Designing a minibinder against a HEAT repeat protein

The target is a HEAT repeat domain-containing protein from Rhodobacterales.

Target sequence: MLRDEGMSAIEMFNWRYGVNGMASDKKGTFGILQKTVEQKDPDGFEEALRACFPMQHWDGVCELLAEALVADWHFRHEDIALAIQDLKCACAVEALEQRAASNPDYLEWDENHALARKCTWALADIGSDAAKQALERLSNSDILVVRGFAQKRIDNWHLEISRKGGCSFE

Starting binder: METREEKEKRLVEALQSEFFLYRFGKKLIQINPELAEKALKFIFEGLAAGDLTLEKLREHLPESDIDKMIEVMEQVQ

Folding the sequences together gives this model.
């Protein structure tokens, strides 16, 4: 790492996320991310994913994130769920429901189900009828903690729609 | 209602995510750059060592700084 060069922590942050570089368009970096998914390369995927922040609505980005969310070859599922939430990727509803109900192997020890929580957050932000139906199914999950996460989003559903500037009929 | 300890645990957990760290750090730099320098130093050292834990958080940062970090976490989550 470059700590011995006298770099401040804020400078390290900016370097890590490309904040001060010539950041005109991260579309080329997204192309690299796509290749790491095709190759199922966990180390390359992590590096390319980090370099893509903040993600934009590039062609195919939501489909890639949904594919990566259900994949088992990498270790960044929680970051993917947060990116889906930020982009409001409607195509990812099925993948979000799946991962809310089923942790990848490296997260099997997580009794707090942080991935599931993030998936229910993303479903709420997507806000579609399909997302609500997914939350309703998750509210009947065999996993008690997951039921609670889903029910909380359902109980506050009117607030989620209000924050988006109106009800579904408007 | 979350206790203070539950919020601290949630903060430590959230800091393990690159997406959250990006959003958290960007906001913290904007509103409190002096705290951002201290907090990000701690965070990057902890991530590099694999020991970014609640115990380390409490050892390295005063309670008032942790309270401000929690406020930022709640703004960006």
């Amino acid at each position: 790492m470059l700590r011995d060069e006298g770099m401040s922590a804020i400078e390290m942050f900016n370097w890590r996320y490309g904040v001060n570089g010539m950041a005109s368009d991260k579309k080329g970096t997204f192309g690299i991310l796509q290749k790491t998914v095709e190759q199922k390369d966990p180390d390359g995927f992590e590096e390319a994913l980090r370099a893509c922040f903040p993600m934009q609505h590039w062609d195919g980005v939501c489909e890639l994130l949904a594919e990566a969310l259900v994949a088992d070859w990498h270790f960044r599922h929680e970051d993917i769920a947060l990116a889906i939430q930020d982009l409001k990727c409607a195509c990812a509803v099925e993948a979000l429901e799946q991962r809310a109900a089923s942790n990848p192997d490296y997260l099997e020890w997580d009794e707090n189900h942080a991935l599931a929580r993030k998936c229910t957050w993303a479903l709420a932000d997507i806000g579609s009828d399909a997302a609500k139906q997914a939350l309703e199914r998750l509210s009947n999950s065999d996993i008690l903690v997951v039921r609670g996460f889903a029910q909380k989003r359902i109980d506050n559903w009117h607030l989620e729609i209000s924050r988006k500037g109106g009800c579904s009929f408007e | 209602m979350e206790t203070r300890e539950e919020k601290e645990k949630r903060l430590v957990e959230a800091l393990q995510s690159e997406f959250f760290l990006y959003r958290f750090g960007k906001k913290l730099i904007q509103i409190n750059p002096e705290l951002a320098e201290k907090a990000l130093k701690f965070i990057f050292e902890g991530l590099a060592a694999g020991d970014l834990t609640l115990e380390k958080l409490r050892e390295h940062l005063p309670e008032s700084d942790i309270d401000k970090m929690i406020e930022v976490m709640e703004q960006v989550q």

All structures and binding outcomes here are computational predictions, and none has been measured.

Design 1. Problem: Were the binder to carry Ser17 to Asn and Glu18 to Pro, how would it fare against the reference, initially the starting binder? Solution: Likely worse. In the reference, binder Ser17 hydrogen-bonds to target Asp79, while Glu18 forms a salt bridge with target Arg16 and hydrogen-bonds to Tyr17 and Asp79. The variant has no reliable placement on the target. Proline lacks both a charge and a backbone NH, which may matter, but either replacement could be responsible.

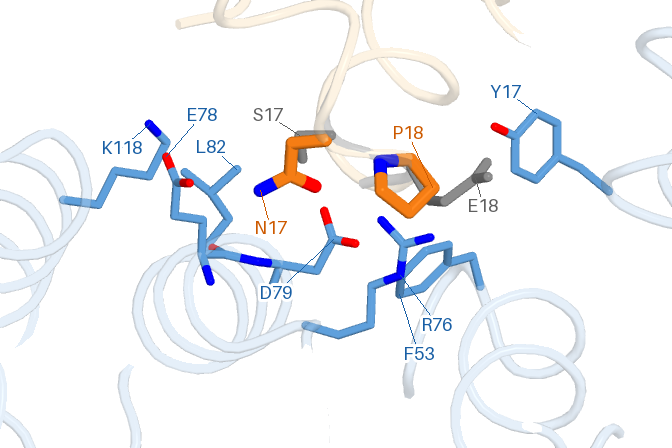
Ser17 to Asn and Glu18 to Pro, overlaid on the reference pose near target Tyr17 and Asp79, with old side chains gray, new ones orange and target residues blue. The close-ups each come from a single predicted structure, whose polar contacts are dashed; the description keeps to bonds found in a majority of the models.

Design 2. Problem: In which direction do Ile29 to Val and Glu37 to Tyr shift affinity? Solution: Predicted affinity drops sharply. Binder Ile29, in helix 2, rests against target Ile10 and Phe13. Glu37, in helix 3, hydrogen-bonds to the backbone of target Ala9 and Ile10, where a carboxylate suits the exposed NH groups at a helix start. Tyrosine may fill that role poorly, though no dependable complex emerges and the two effects cannot be separated.

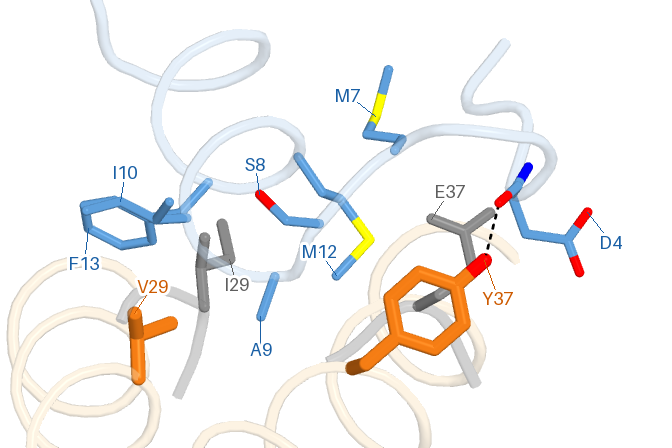
Ile29 to Val and Glu37 to Tyr, with target Ser8, Ala9, Ile10 and Phe13.

Design 3. Problem: Do Phe19 to Arg and Glu37 to Lys strengthen binding? Solution: No, predicted binding is far weaker. Binder Phe19, in helix 2, lies against target Phe53, Leu82, Ala83 and Asp86. Arginine puts a charge on this largely nonpolar patch, while lysine reverses the charge facing the target's backbone at Ala9 and Ile10. Either could explain why the model finds no convincing pose.

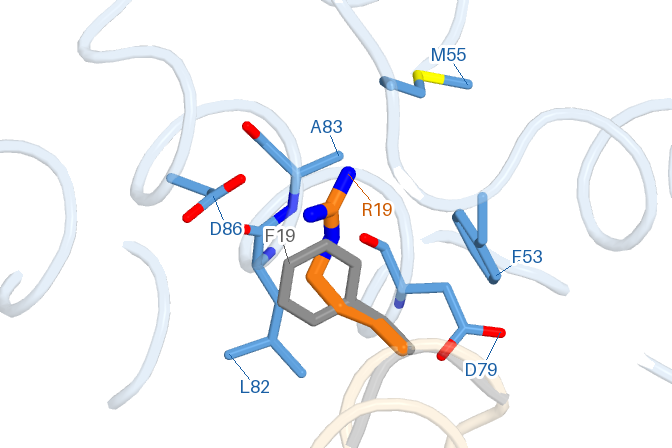
Phe19 to Arg, overlaid on the reference pose beside target Phe53, Leu82, Ala83 and Asp86.

Design 4. Problem: How would a binder with Glu37 to Phe and Leu40 to Met compare with the reference? Solution: Likely far worse. Phenylalanine cannot make the hydrogen bonds of binder Glu37, and methionine alters the side chain covering target Ile10 and Phe13. The binding pose is uncertain. Every design lacking Glu37 has fared badly, which suggests that it matters, but each also carries a second replacement.

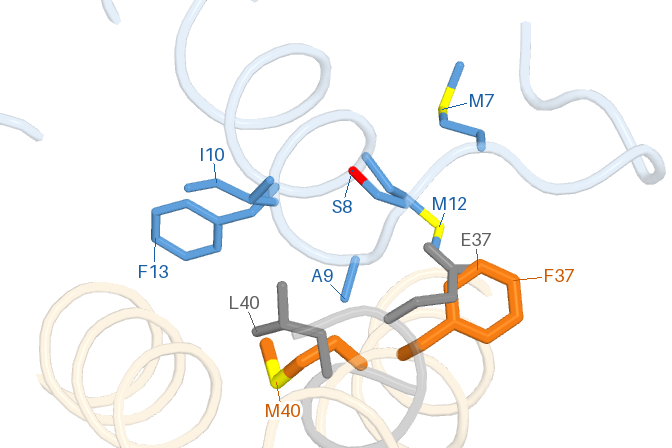
Glu37 to Phe and Leu40 to Met, with target Ala9, Ile10 and Phe13.

Design 5. Problem: Which way does Phe19 to Trp move affinity? Solution: Neither way; affinity is likely about unchanged. Like phenylalanine, binder Trp19 touches target Phe53, Leu82 and Asp86 and makes a backbone hydrogen bond to Asp79. It gives up contact with Ala83 and gains packing against Pro54 and Asp79. The site seems to accept a larger ring without rewarding it, so the reference keeps Phe19.

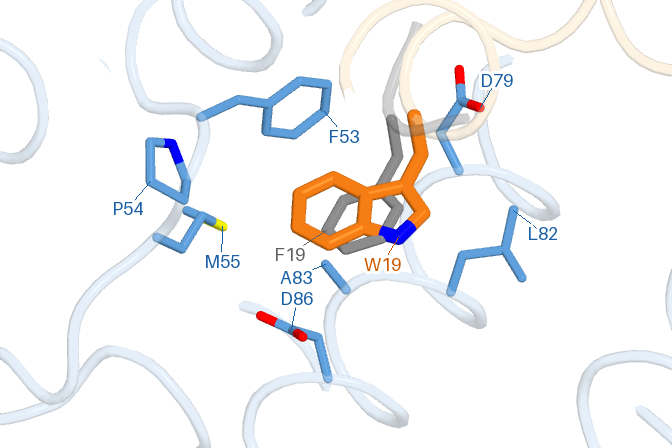
Phe19 to Trp, with target Phe53, Pro54, Asp79, Leu82 and Asp86.

Design 6. Problem: Does Glu18 to Arg make the binder hold more tightly? Solution: No, binding is predicted to weaken greatly. Binder Glu18, in helix 2, pairs with target Arg16 and lies against Arg50, although the like-charged Glu46 is also close. The variant cannot be placed with confidence. Arginine would bring a positive charge near two target arginines, which probably outweighs any attraction to Glu46.

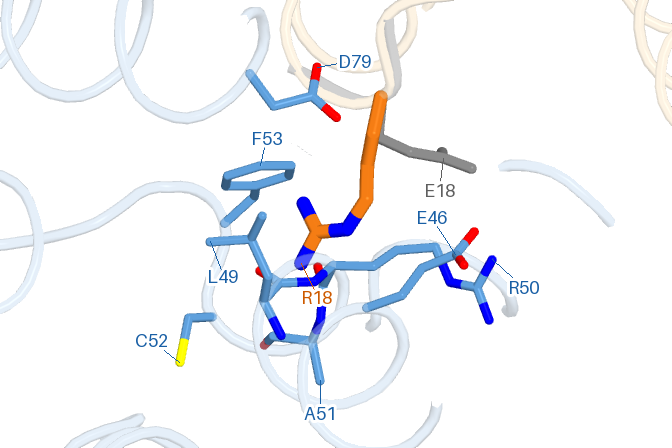
Glu18 to Arg, overlaid on the reference pose near target Glu46, Arg50, Phe53 and Asp79.

Design 7. Problem: Were the binder to carry Phe19 to Tyr, how would it fare? Solution: Likely far better than the reference. Binder Tyr19 keeps the contacts with target Phe53, Leu82, Ala83 and Asp86 and the backbone hydrogen bond to Asp79. It adds packing against Asp79 and a hydrogen bond to Asp86. Binder Glu18 also no longer sits close to target Glu46. The gain plausibly comes from a ring that covers the nonpolar patch while offering a hydroxyl to the acid at its edge. This design becomes the reference.

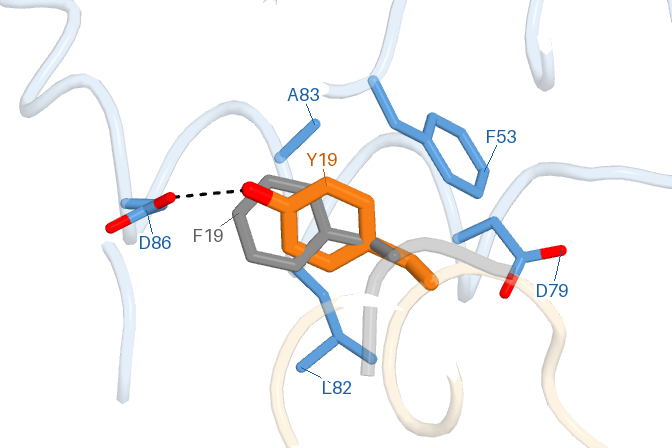
Phe19 to Tyr, with target Phe53, Asp79, Leu82, Ala83 and Asp86.

Design 8. Problem: In which direction do Tyr22 to Phe and Ile29 to Gln shift affinity? Solution: Upward; affinity likely rises. Binder Phe22, in helix 2, meets target Tyr17, Phe53 and Pro54 just as tyrosine does, so the hydroxyl appears dispensable. Gln29 keeps target Ile10 but loses Phe13, and binder Glu37 gains packing against Ile10. These small differences do not clearly explain the gain, and neither replacement can be credited alone. Both enter the reference.

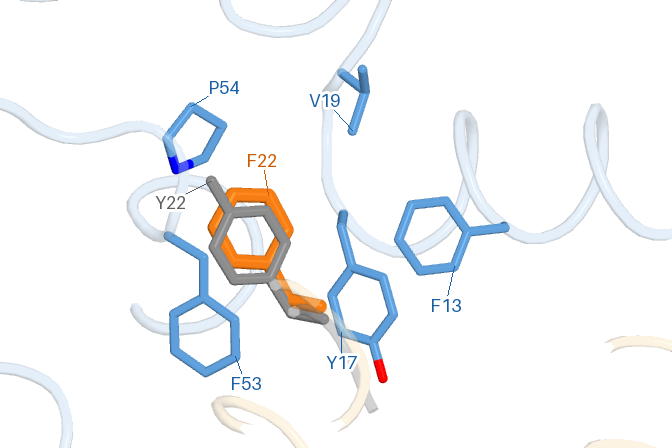
Tyr22 to Phe, with target Tyr17, Phe53 and Pro54.

Design 9. Problem: Does Glu18 to Tyr strengthen binding? Solution: No, predicted binding becomes much weaker. In the reference, binder Glu18 pairs with target Arg16, hydrogen-bonds to Tyr17 and Asp79, and lies against Tyr17 and Phe53. With tyrosine, no trustworthy pose is found. Aromatic neighbors might seem to invite a ring, but the lost negative charge and added bulk probably count for more.

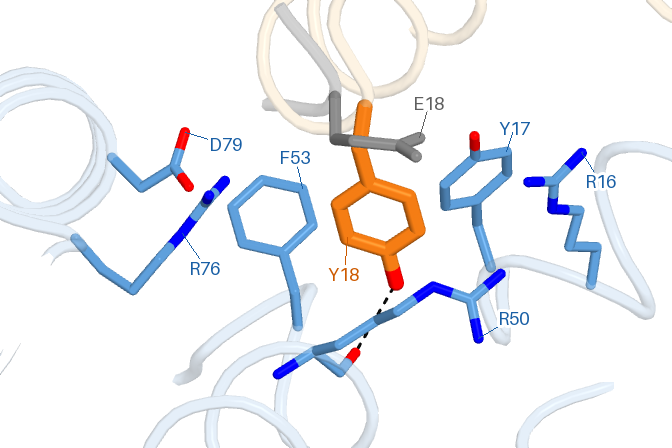
Glu18 to Tyr, with target Arg16, Tyr17, Phe53 and Asp79.

Design 10. Problem: How would Gln29 to Lys fare against the reference? Solution: Likely far worse. Binder Lys29 retains the contact with target Ile10, reaches Phe13 and hydrogen-bonds to Asn14, while binder Glu37 loses its packing against Ile10. The contacts do not account for so large a drop, a reminder that extra contacts need not improve a design.

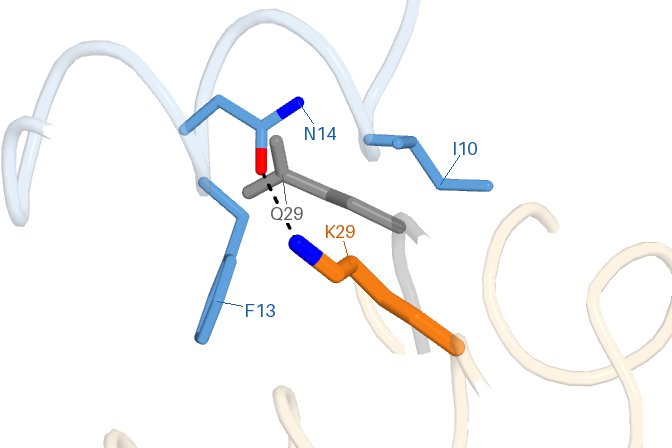
Gln29 to Lys, with target Ile10, Phe13 and Asn14.

Design 11. Problem: Which way does Glu18 to Arg shift affinity in the present reference, with Tyr19, Phe22 and Gln29? Solution: Steeply downward, by prediction. The binder moves, and Arg18 lies against target Phe75, having lost all the glutamate's partners. Binder Glu13 loses its salt bridge to target Arg117, and binder Ser17 and Tyr19 lose their hydrogen bonds to Asp79. The acid at position 18 appears to help position the whole binder.

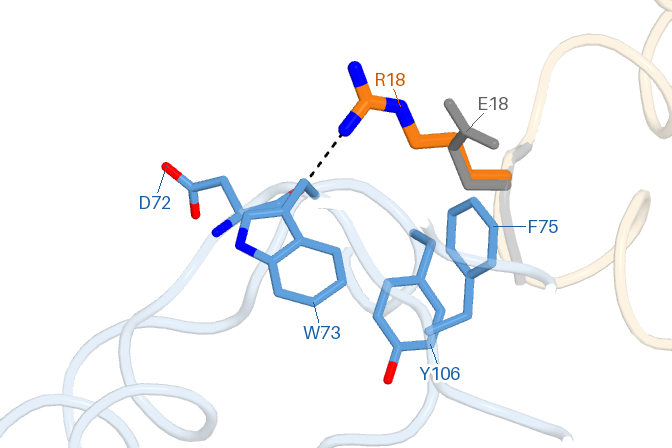
Glu18 to Arg, with the reference overlaid on the variant's pose near target Trp73, Phe75 and Tyr106.

Design 12. Problem: Do Phe20 to Leu and Gln29 to Asp tighten binding? Solution: No, predicted binding stays about the same. Binder Phe20 only grazes target Leu82, whereas leucine settles against it. Asp29 touches target Ile10 as glutamine does, but binder Ala36 and Leu40 lose contact with Ile10. Gains and losses may cancel, or both positions may tolerate these side chains. Neither replacement is kept.

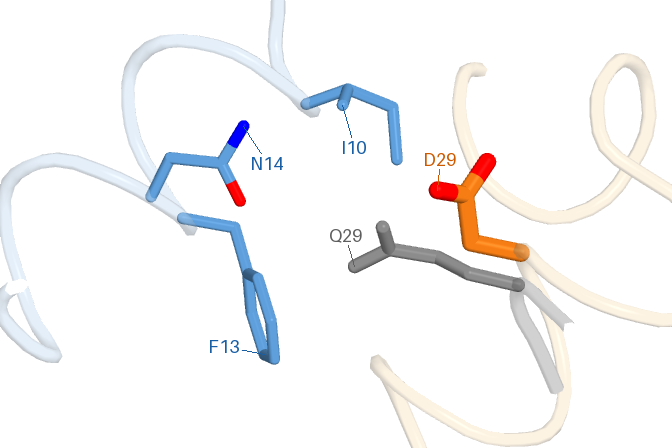
Gln29 to Asp, with target Ile10, Phe13 and Asn14.

Design 13. Problem: Were the binder to carry Tyr19 to Val, how would it compare? Solution: Likely far worse than the reference. Binder Val19 still touches target Phe53, Asp79 and Leu82, but loses Ala83, Asp86 and both hydrogen bonds. Binder Arg23 gains hydrogen bonds to target Leu82 and Gln85, while the salt bridge from binder Glu13 disappears and Glu18 and Phe22 lose some packing. Valine seems too short to span the patch.

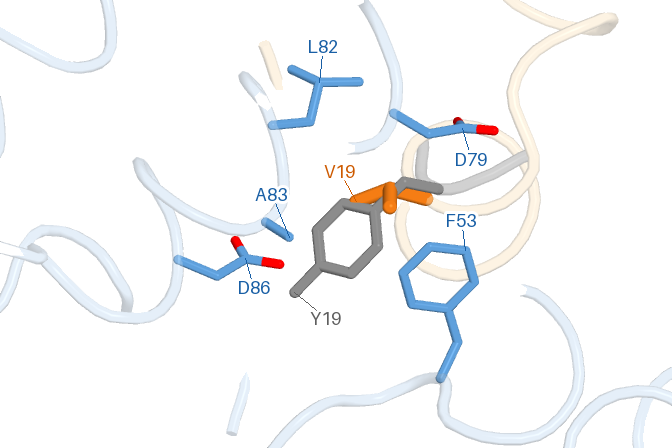
Tyr19 to Val, with target Phe53, Asp79, Leu82, Ala83 and Asp86.

Design 14. Problem: In which direction do Ser17 to Arg and Pro33 to Tyr move affinity? Solution: Affinity likely falls a long way. In the binder's loop, Arg17 trades serine's hydrogen bond to target Asp79 for a salt bridge with Glu78. Tyr33 presses on target Ile10, which proline only brushes. However, binder Glu13 and Arg23 lose their salt bridges to target Arg117 and Asp86. One or both larger side chains may unsettle the surrounding interface.

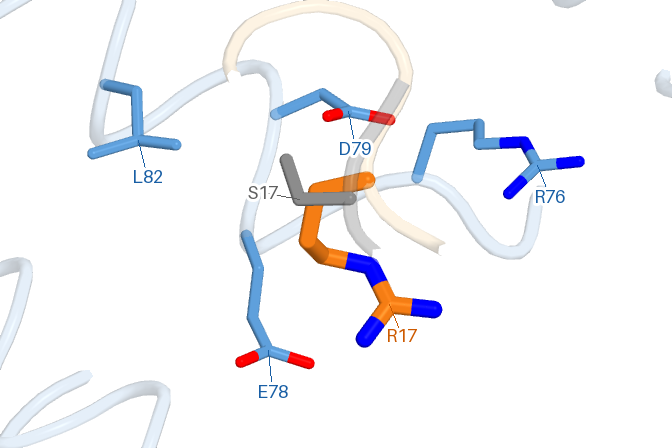
Ser17 to Arg, with target Arg76, Glu78 and Asp79.

Design 15. Problem: Do Leu21 to Gln and Lys41 to Val strengthen binding? Solution: No, binding is expected to stay about level. Binder Gln21 hydrogen-bonds to target Tyr17 in place of leucine's packing, and position 41 remains marginal to target Ala9. Binder Glu18 rearranges, gaining a salt bridge with target Arg50 but approaching the like-charged Asp79 and leaving Phe53. These exchanges appear to balance, and the reference is unchanged.

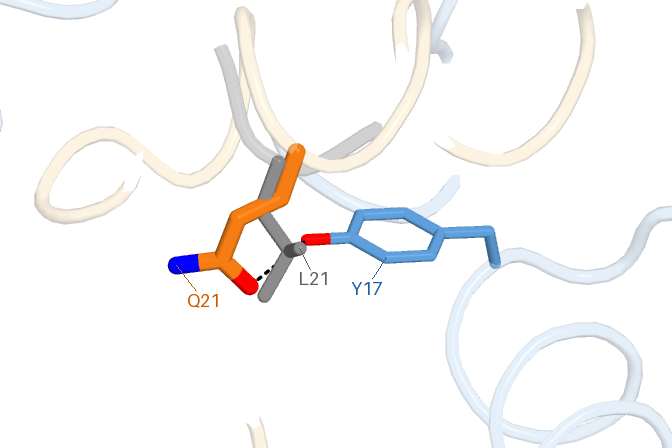
Leu21 to Gln, with target Tyr17.

Design 16. Problem: How would Phe22 to Leu fare against the reference? Solution: Likely far worse. Binder Leu22 touches the same target residues, Tyr17, Phe53 and Pro54, so its partners alone do not explain the drop. Elsewhere, binder Arg23 loses its salt bridge to target Asp86, and binder Glu13 nears the like-charged target Asp110. A flat ring, whether tyrosine or phenylalanine, may fit this aromatic cluster better than a branched chain.

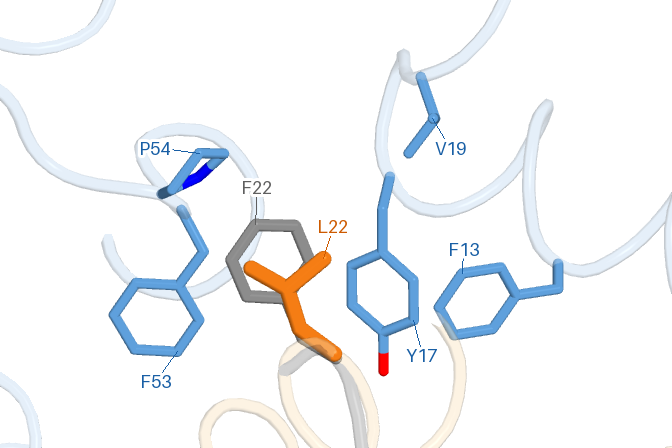
Phe22 to Leu, with target Tyr17, Phe53 and Pro54.

Design 17. Problem: Which way does Tyr19 to Asn shift affinity? Solution: Predicted affinity drops greatly. Binder Tyr19 both covers target Phe53, Leu82 and Ala83 and hydrogen-bonds to Asp86, whereas the variant yields no credible pose. Asparagine can donate hydrogen bonds, but probably lacks the reach and nonpolar surface that this site needs.

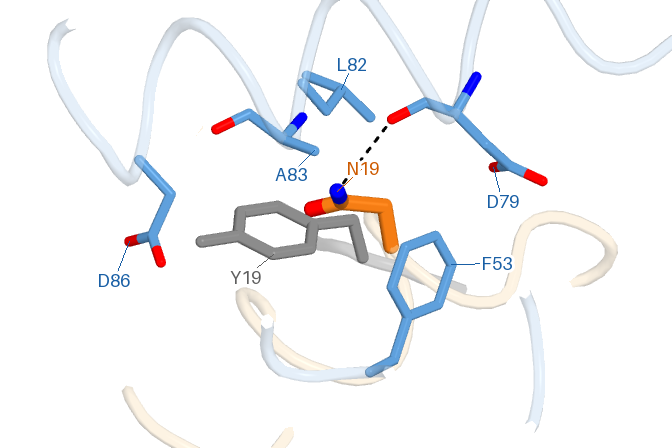
Tyr19 to Asn, with target Phe53, Leu82, Ala83 and Asp86.

The best design overall is design 8, which carries Phe19 to Tyr, Tyr22 to Phe and Ile29 to Gln. It is predicted to bind far better than the starting binder, with a confidently modelled interface.

Final binder: METREEKEKRLVEALQSEYFLFRFGKKLQQINPELAEKALKFIFEGLAAGDLTLEKLREHLPESDIDKMIEVMEQVQ

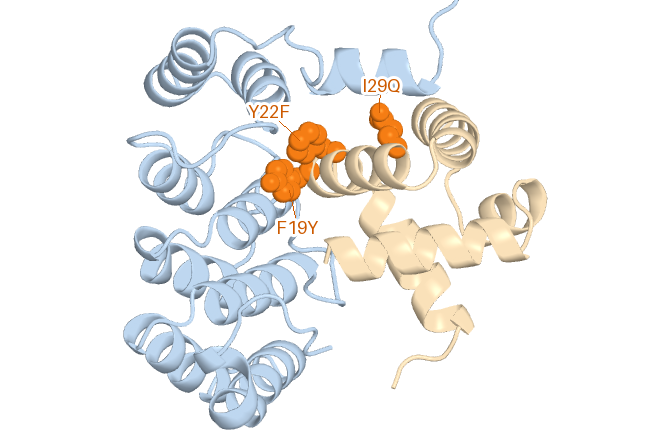
The whole final complex, with the target pale blue, the binder pale orange and side chains that differ from the start as orange spheres.

The predictions favor an interface centered on binder positions 18, 19 and 22. Position 18 does best with glutamate, paired with target Arg16. Position 19 needs an aromatic ring over target Phe53, Leu82 and Ala83, preferably tyrosine, which hydrogen-bonds to Asp86. Position 22 suits a ring against target Tyr17, Phe53 and Pro54.

The favored design also keeps binder Glu13, Ser17 and Arg23 facing target Arg117, Asp79 and Asp86, respectively. Binder Glu37 meets the target backbone at Ala9 and Ile10, while binder Leu40 and Phe44 cover target Phe13. The evidence for these is less direct, since none is replaced alone. Binder positions 20, 21 and 41 appear more forgiving.

The predictions disfavor arginine or tyrosine at binder position 18, small side chains at 19, leucine at 22 and lysine at 29, along with new contacts that come at the expense of the existing salt bridges.